The target was a DNA binding domain-containing protein of the excisionase family, from Micromonosporaceae.

Target sequence: MQSLSSNRAIPDPAAEPTITVKRAALVLGISIRHAYVAAERGDLPSIRVGRKVVVPTARFLAKYDLDDTSSAPTAA

Starting nanobody, numbered sequentially along the chain: QVQLQESGGGLVQAGGSLRLSCAASGQISRIKAVGWFRQAPGKEREFVALIHVKAGSTYYADSVQGRFTISRDNAETTVYLQMNSLKPEDTAVYYCAASRGPALTRPEDVDYWGQGTQVTVSS

Here is the predicted structure of the unmutated complex.
Amino acid sequence: MQSLSSNRAIPDPAAEPTITVKRAALVLGISIRHAYVAAERGDLPSIRVGRKVVVPTARFLAKYDLDDTSSAPTAA
Amino acid sequence: QVQLQESGGGLVQAGGSLRLSCAASGQISRIKAVGWFRQAPGKEREFVALIHVKAGSTYYADSVQGRFTISRDNAETTVYLQMNSLKPEDTAVYYCAASRGPALTRPEDVDYWGQGTQVTVSS
Repeated sequence: MQSLSSNRAIPDPAAEPTITVKRAALVLGISIRHAYVAAERGDLPSIRVGRKVVVPTARFLAKYDLDDTSSAPTAA
Repeated sequence: QVQLQESGGGLVQAGGSLRLSCAASGQISRIKAVGWFRQAPGKEREFVALIHVKAGSTYYADSVQGRFTISRDNAETTVYLQMNSLKPEDTAVYYCAASRGPALTRPEDVDYWGQGTQVTVSS
């Protein structure tokens, strides 16, 4: 269950296939205004759905090098 | 273990320019964001600018937007802060900062700090 509204944590694309621009701003630690400007410039991956802009999570993580799939060695 | 070394600070007249450099060394492969903070006498460290290593996106504090430019040399591990139209209010120790995560706008986001370089802007 996704209960974390002001969450700055790196989102899991399986649990949250899209995130809001606000959530992307929180993850990047930038203002919401800057995140919307980035979306308008094409720097922040985004899809416009009517009047809403959403961020495809997997593309967002890849863009910012946040989709590190390497796991820490369990024995190491 | 990451070391950050600033250079380029100094004394400059109001309206002038300076360029700060931050050389990063050590285990830098996990660094996702690099940037600058500053601390004026009697004040707390405040965010100035950041650049995301892979995306290349840049973000600035409102007080420096349009006057300062952060950039990175992709062939090297050096980040620059070009400071134009300097004001006495820009006087501070400037710290290079780096994070293993995407955020770098609060001191608690910072994983590695440089030693700082003094910038003094005289009227």

All structures and effects on binding were computed, not measured.

## Mutant 1: K32W and R106S

Swapping K32W in the binder's CDR1 together with R106S in CDR3 was strongly disfavored by the calculation. K32 had formed a salt bridge with target D65 and a hydrogen bond to its backbone, while R106 had rested against target R8. The mutant could not be placed reliably on the target. Losing the salt bridge was a plausible cause, but the swaps were not tested apart here.

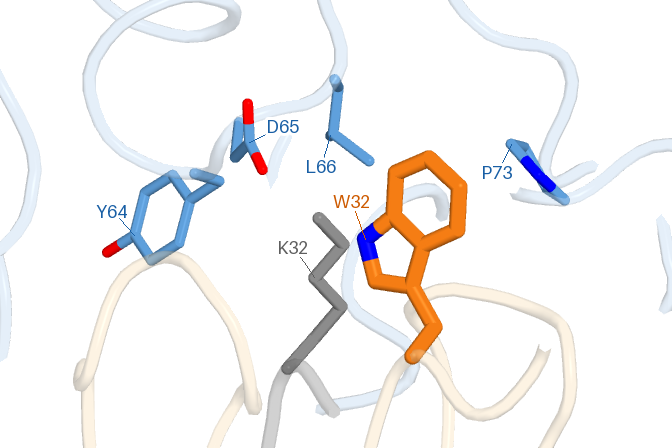
K32W near target Y64, D65 and L66, with the old side chain gray, the new one orange and target residues blue. In every panel, a dashed line is a polar contact in that particular model; the text counts only contacts that most of the models share.

## Mutant 2: A55D and Y59L

With the CDR2 swaps A55D and Y59L, the starting design became far less likely to bind, by the model. A55 had lain against target K63 and Y64, and Y59 against target I30 and H34. No dependable complex emerged. Partly burying an aspartate may have been costly, although the leucine could also have contributed.

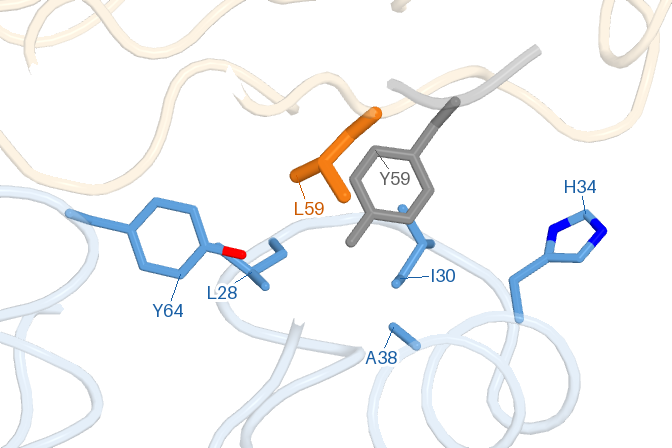
Y59L beside target I30, H34 and A38.

## Mutant 3: K54E and R106Y

Pairing K54E in CDR2 with R106Y in CDR3 was predicted to be very harmful. K54 had touched target D65 and hydrogen-bonded to the backbone of target A62, and R106 had met target R8. Glutamate might have been repelled by D65, but with paired swaps and no trustworthy structure, this remained an inference.

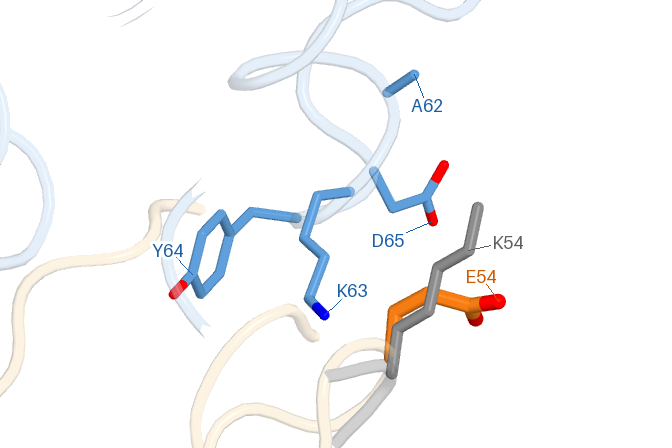
K54E near target A62, K63, Y64 and D65.

## Mutant 4: A55P and P107V

The calculation favored A55P in CDR2 combined with P107V in CDR3. P55 kept alanine's contacts with target K63 and Y64 and also reached target D43, although binder K54 lost its hydrogen bond to target A62. Position 107 made no consistent contact before or after. Proline may have improved the fit or stiffened CDR2, but an indirect effect of V107 could not be excluded. Both swaps were carried forward in the best design so far.

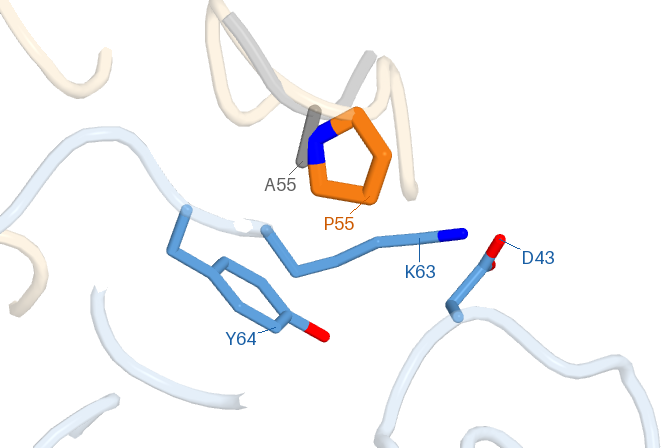
A55P beside target D43, K63 and Y64.

## Mutant 5: P55W

The swap P55W was expected to hurt greatly. Proline's compact ring had sat against target D43, K63 and Y64, whereas the tryptophan mutant found no convincing binding position. The indole was probably too large for the site, and any loop restraint from proline was gone. P55 stayed.

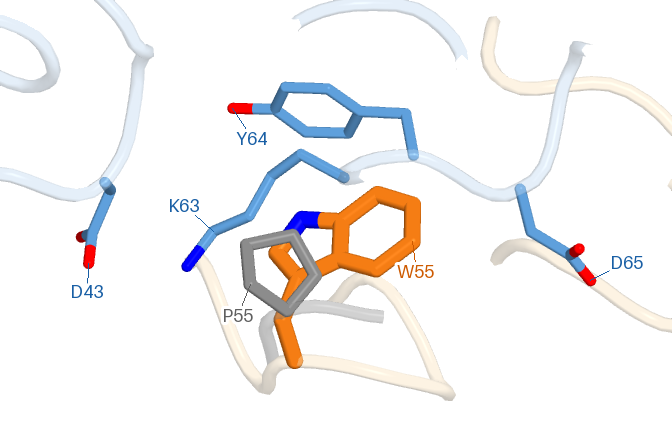
P55W near target D43, K63, Y64 and D65.

## Mutant 6: R106S

Made alone, the CDR3 swap R106S was predicted to be harmful. R106 had leaned on target R8 despite their shared positive charge, and serine made no lasting contact. Arginines can stack through their flat guanidinium groups, so the packing may have been worth more than relief from repulsion.

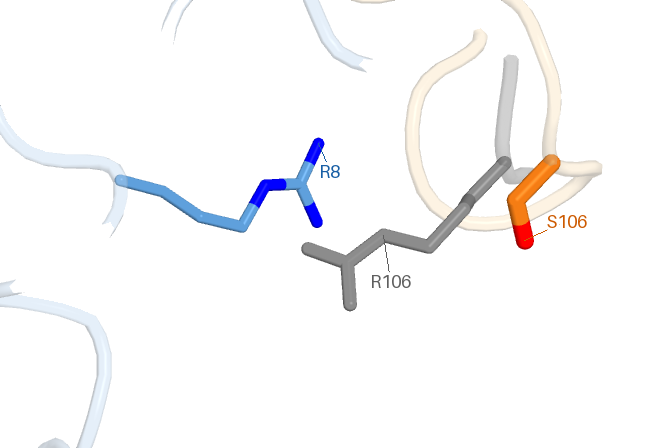
R106S beside target R8.

## Mutant 7: T58E and Y59I

The adjacent CDR2 swaps T58E and Y59I were predicted to be harmless but no help. T58 had only grazed target R41, and glutamate formed no stable contact despite its complementary charge. I59 preserved the packing against target I30 and H34, while binder R106 stopped packing against target R8. An aromatic ring seemed dispensable at position 59, but neither swap was kept.

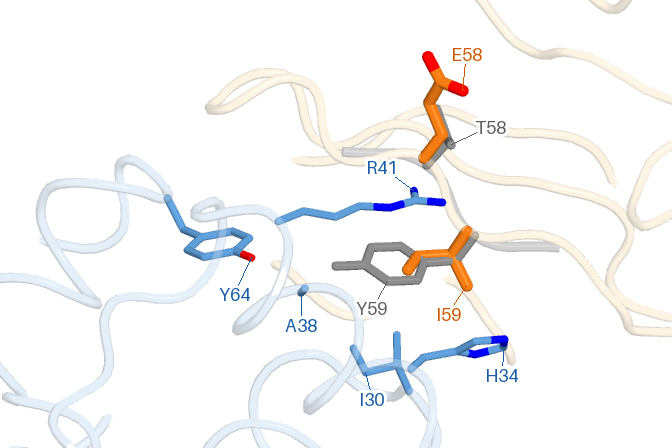
T58E and Y59I near target I30, H34 and R41.

## Mutant 8: P55T

By the model, P55T left the nanobody much less likely to bind. Threonine still met target K63 and Y64 but no longer reached D43. That small difference hardly explained so large a penalty, which suggested that proline's shape or its restraint of the CDR2 backbone mattered too.

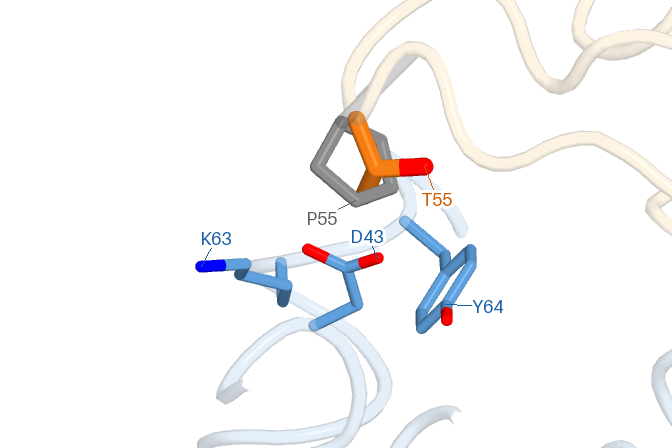
P55T beside target D43, K63 and Y64.

## Mutant 9: H52W

In CDR2, H52W was strongly favored by the calculation. Histidine had contacted target L28 and Y64, and tryptophan extended that packing to target I30. Binder Y59 also gained a hydrogen bond to the backbone of target S31. The larger, less polar ring probably covered this hydrophobic patch more completely. W52 joined P55 and V107 in the best design so far.

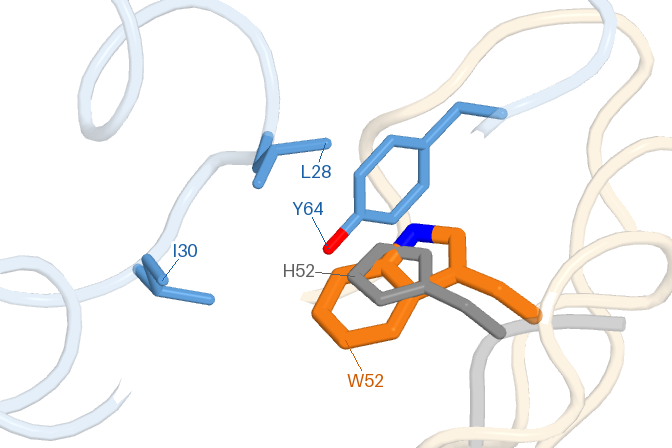
H52W among target L28, I30 and Y64.

## Mutant 10: V34F and W52H

Combining V34F in CDR1 with the reversal W52H was expected to hurt badly. H52 retained only target Y64, giving up L28 and I30, and the hydrogen bond from binder Y59 to target S31 disappeared. Binder position 34 had no regular target contact with either side chain. Removing tryptophan could account for the result, leaving the effect of F34 unknown.

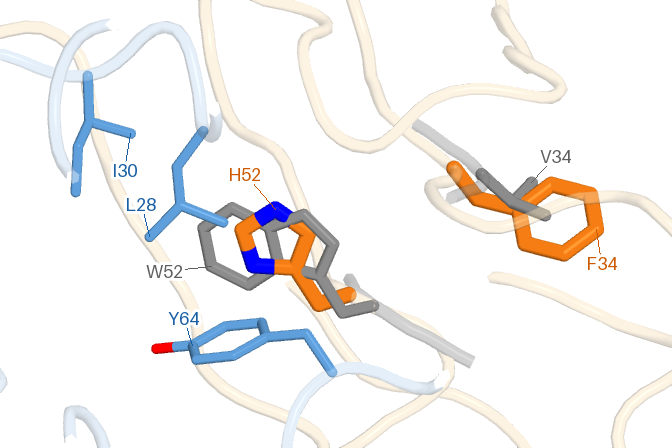
W52H and V34F, with target L28, I30 and Y64.

## Mutant 11: A103L

The CDR3 swap A103L was predicted to be very harmful. Alanine had merely brushed target R8, V27, L28 and G29, whereas leucine pressed against R8, V27 and L28. Binder K32 added packing against target D65, and binder S57 a hydrogen bond to target Y64. These gains did not explain the outcome; the larger side chain may have crowded a close-fitting loop.

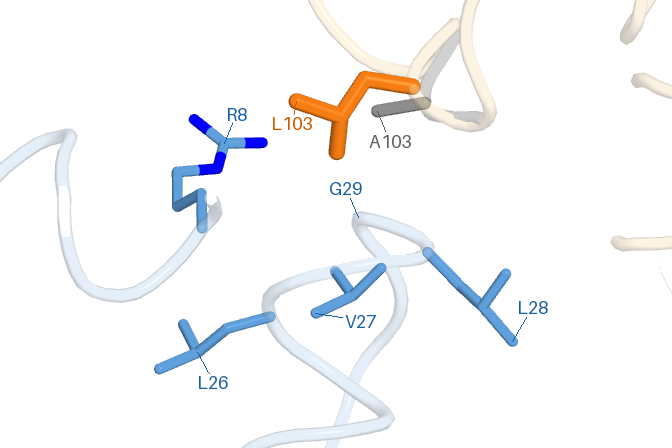
A103L near target R8, V27, L28 and G29.

## Mutant 12: K32R

With K32R in CDR1, the nanobody was about as likely to bind as before, by the model. Arginine preserved the salt bridge and backbone hydrogen bond with target D65 and added some packing there. Either positive side chain apparently suited this acidic partner, and K32 was retained.

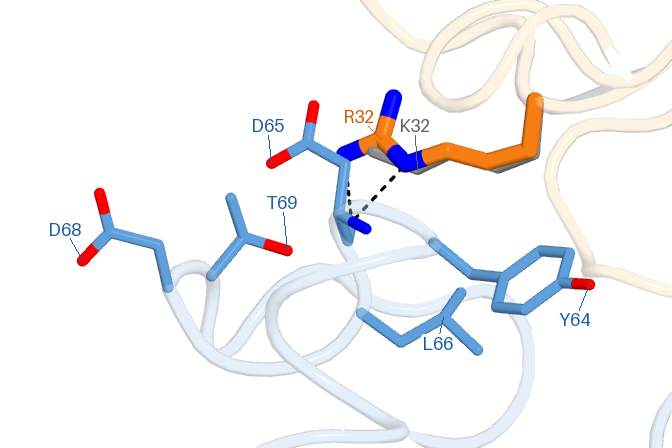
K32R beside target Y64, D65 and L66.

## Mutant 13: Y59W

The calculation strongly disfavored Y59W in CDR2. Tryptophan still lay against target I30 and H34 but lost tyrosine's hydrogen bond to the backbone of target S31, while binder K32 gained packing against target D65. Either the missing bond or the added bulk might have been responsible, and this mutant alone could not distinguish them.

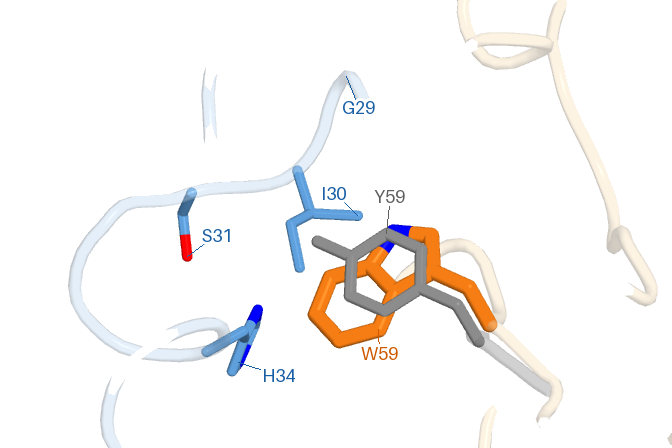
Y59W near target I30, S31 and H34.

## Mutant 14: P102K

Introducing P102K into CDR3 made binding far less likely, by the model. Proline had nestled against target V27 and L66, but lysine found no steady partner. The binder shifted: W52 left target I30 and Y59 lost its bond to target S31, although K32 and A103 gained packing against target D65 and L28, respectively. A flexible, charged side chain probably suited this nonpolar spot poorly.

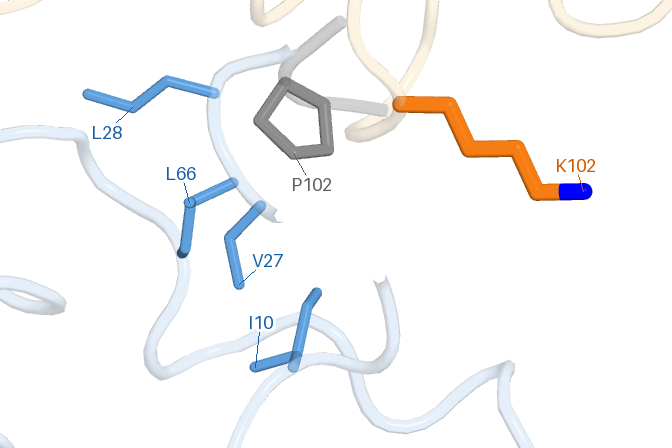
P102K near target I10, V27, L28 and L66.

## Mutant 15: Y59S

The swap Y59S was expected neither to help nor to hurt. Serine only skimmed target I30 and H34 and lacked the bond to target S31, while binder S57 gained a hydrogen bond to target Y64, perhaps in compensation. Tolerance of so small a residue pointed toward bulk as the trouble with Y59W. Tyrosine remained in place.

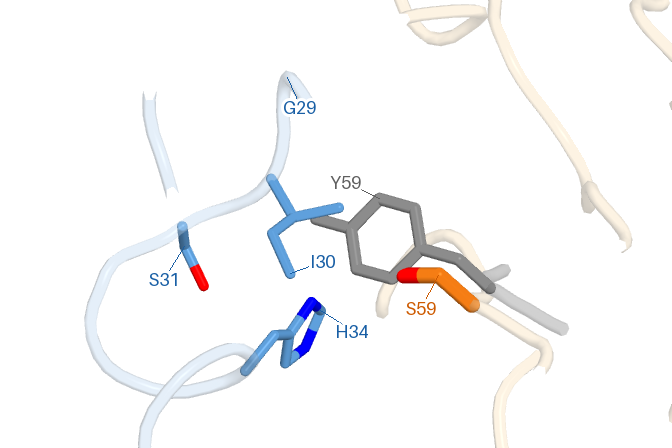
Y59S near target I30, S31 and H34.

## Mutant 16: Y59F

Removing just the hydroxyl, through Y59F, was predicted to be essentially neutral. Phenylalanine kept the contacts with target I30 and H34 without bonding to S31. Binder K32 gained packing against target D65, and R106 lost its packing against target R8. The S31 hydrogen bond again appeared dispensable, but the swap was not adopted.

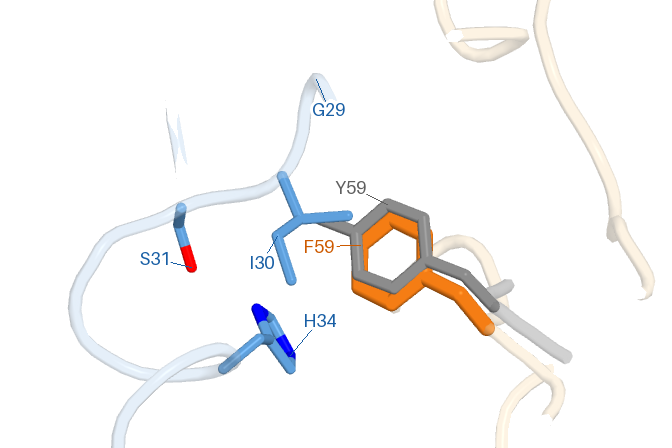
Y59F near target I30, S31 and H34.

## Mutant 17: L104G

In CDR3, L104G was heavily disfavored by the calculation. Leucine had made only glancing contact with target L28, as glycine did with target G29. Yet the binder moved: W52 traded target I30 for L66, P102 lost target L66, and Y59 lost its bond to target S31. Leucine may have supported a loop shape that flexible glycine could not hold.

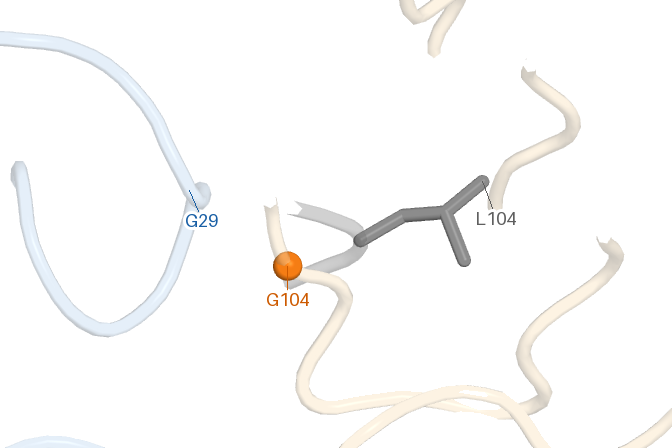
L104G near target G29, with the old binder superimposed on the new pose.

## Mutant 18: K32Q and Y59G

Together, K32Q in CDR1 and Y59G in CDR2 were expected to hurt severely. Neutral glutamine could not reproduce lysine's salt bridge with target D65, and glycine had no side chain to offer target I30 and H34. No reliable complex was obtained. Since serine had been tolerated at position 59, the lost charge was a reasonable suspect, though glycine might also have loosened CDR2.

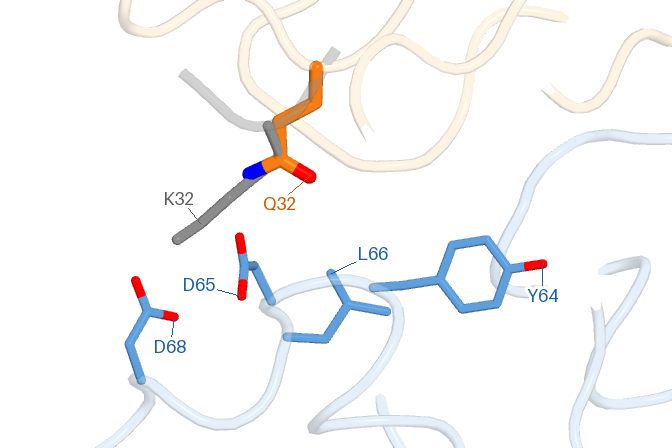
K32Q beside target Y64, D65 and L66.

## Mutant 19: W52H and D109Y

The pairing of W52H in CDR2 with D109Y in CDR3 was predicted to be very harmful. H52 again held only target Y64, and Y109 replaced aspartate's salt bridge to target R8 with a hydrogen bond and packing. Binder R106 stopped packing against R8, and Y59 lost its bond to target S31. Losing W52 may have been enough, so D109Y could not be judged separately.

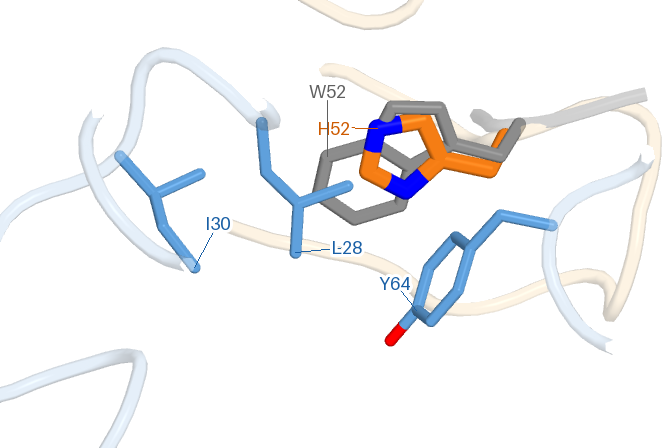
W52H among target L28, I30 and Y64.

## The final design

The best design overall was mutant 9, carrying H52W, A55P and P107V. By the model, it was far more likely to bind than the starting nanobody, and its interface was predicted with confidence.

Final sequence: QVQLQESGGGLVQAGGSLRLSCAASGQISRIKAVGWFRQAPGKEREFVALIWVKPGSTYYADSVQGRFTISRDNAETTVYLQMNSLKPEDTAVYYCAASRGPALTRVEDVDYWGQGTQVTVSS

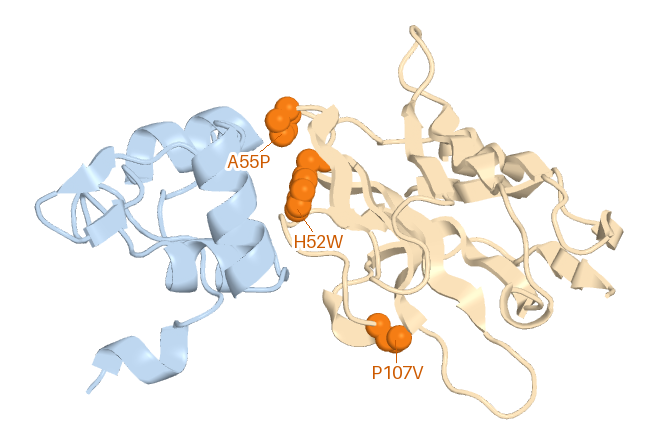
The final complex, with the target pale blue, the binder pale orange and the side chains changed by H52W, A55P and P107V as orange spheres.

The predictions favored a binder that covered the target's hydrophobic surface, with tryptophan at 52 against target L28, I30 and Y64, proline at 55 against target K63 and Y64, and proline at 102 against target V27 and L66. Around this core, they favored lysine or arginine at 32 for target D65, and arginine over serine at 106 beside target R8. Binder K54 against target Y64 and D65, T105 bonded to the backbone of target G29, and D109 paired with target R8 also lined the interface, although none was tested alone. Position 59 accepted tyrosine, phenylalanine, serine and, alongside T58E, isoleucine.

The changes to avoid, by the same predictions, were tryptophan at binder position 55 or 59, threonine at 55, lysine at 102, leucine in place of the small A103, and glycine in place of L104. Extra bulk was strongly favored at position 52, where nonpolar target surface apparently lay within reach, but added contacts alone were no guarantee of better predicted binding.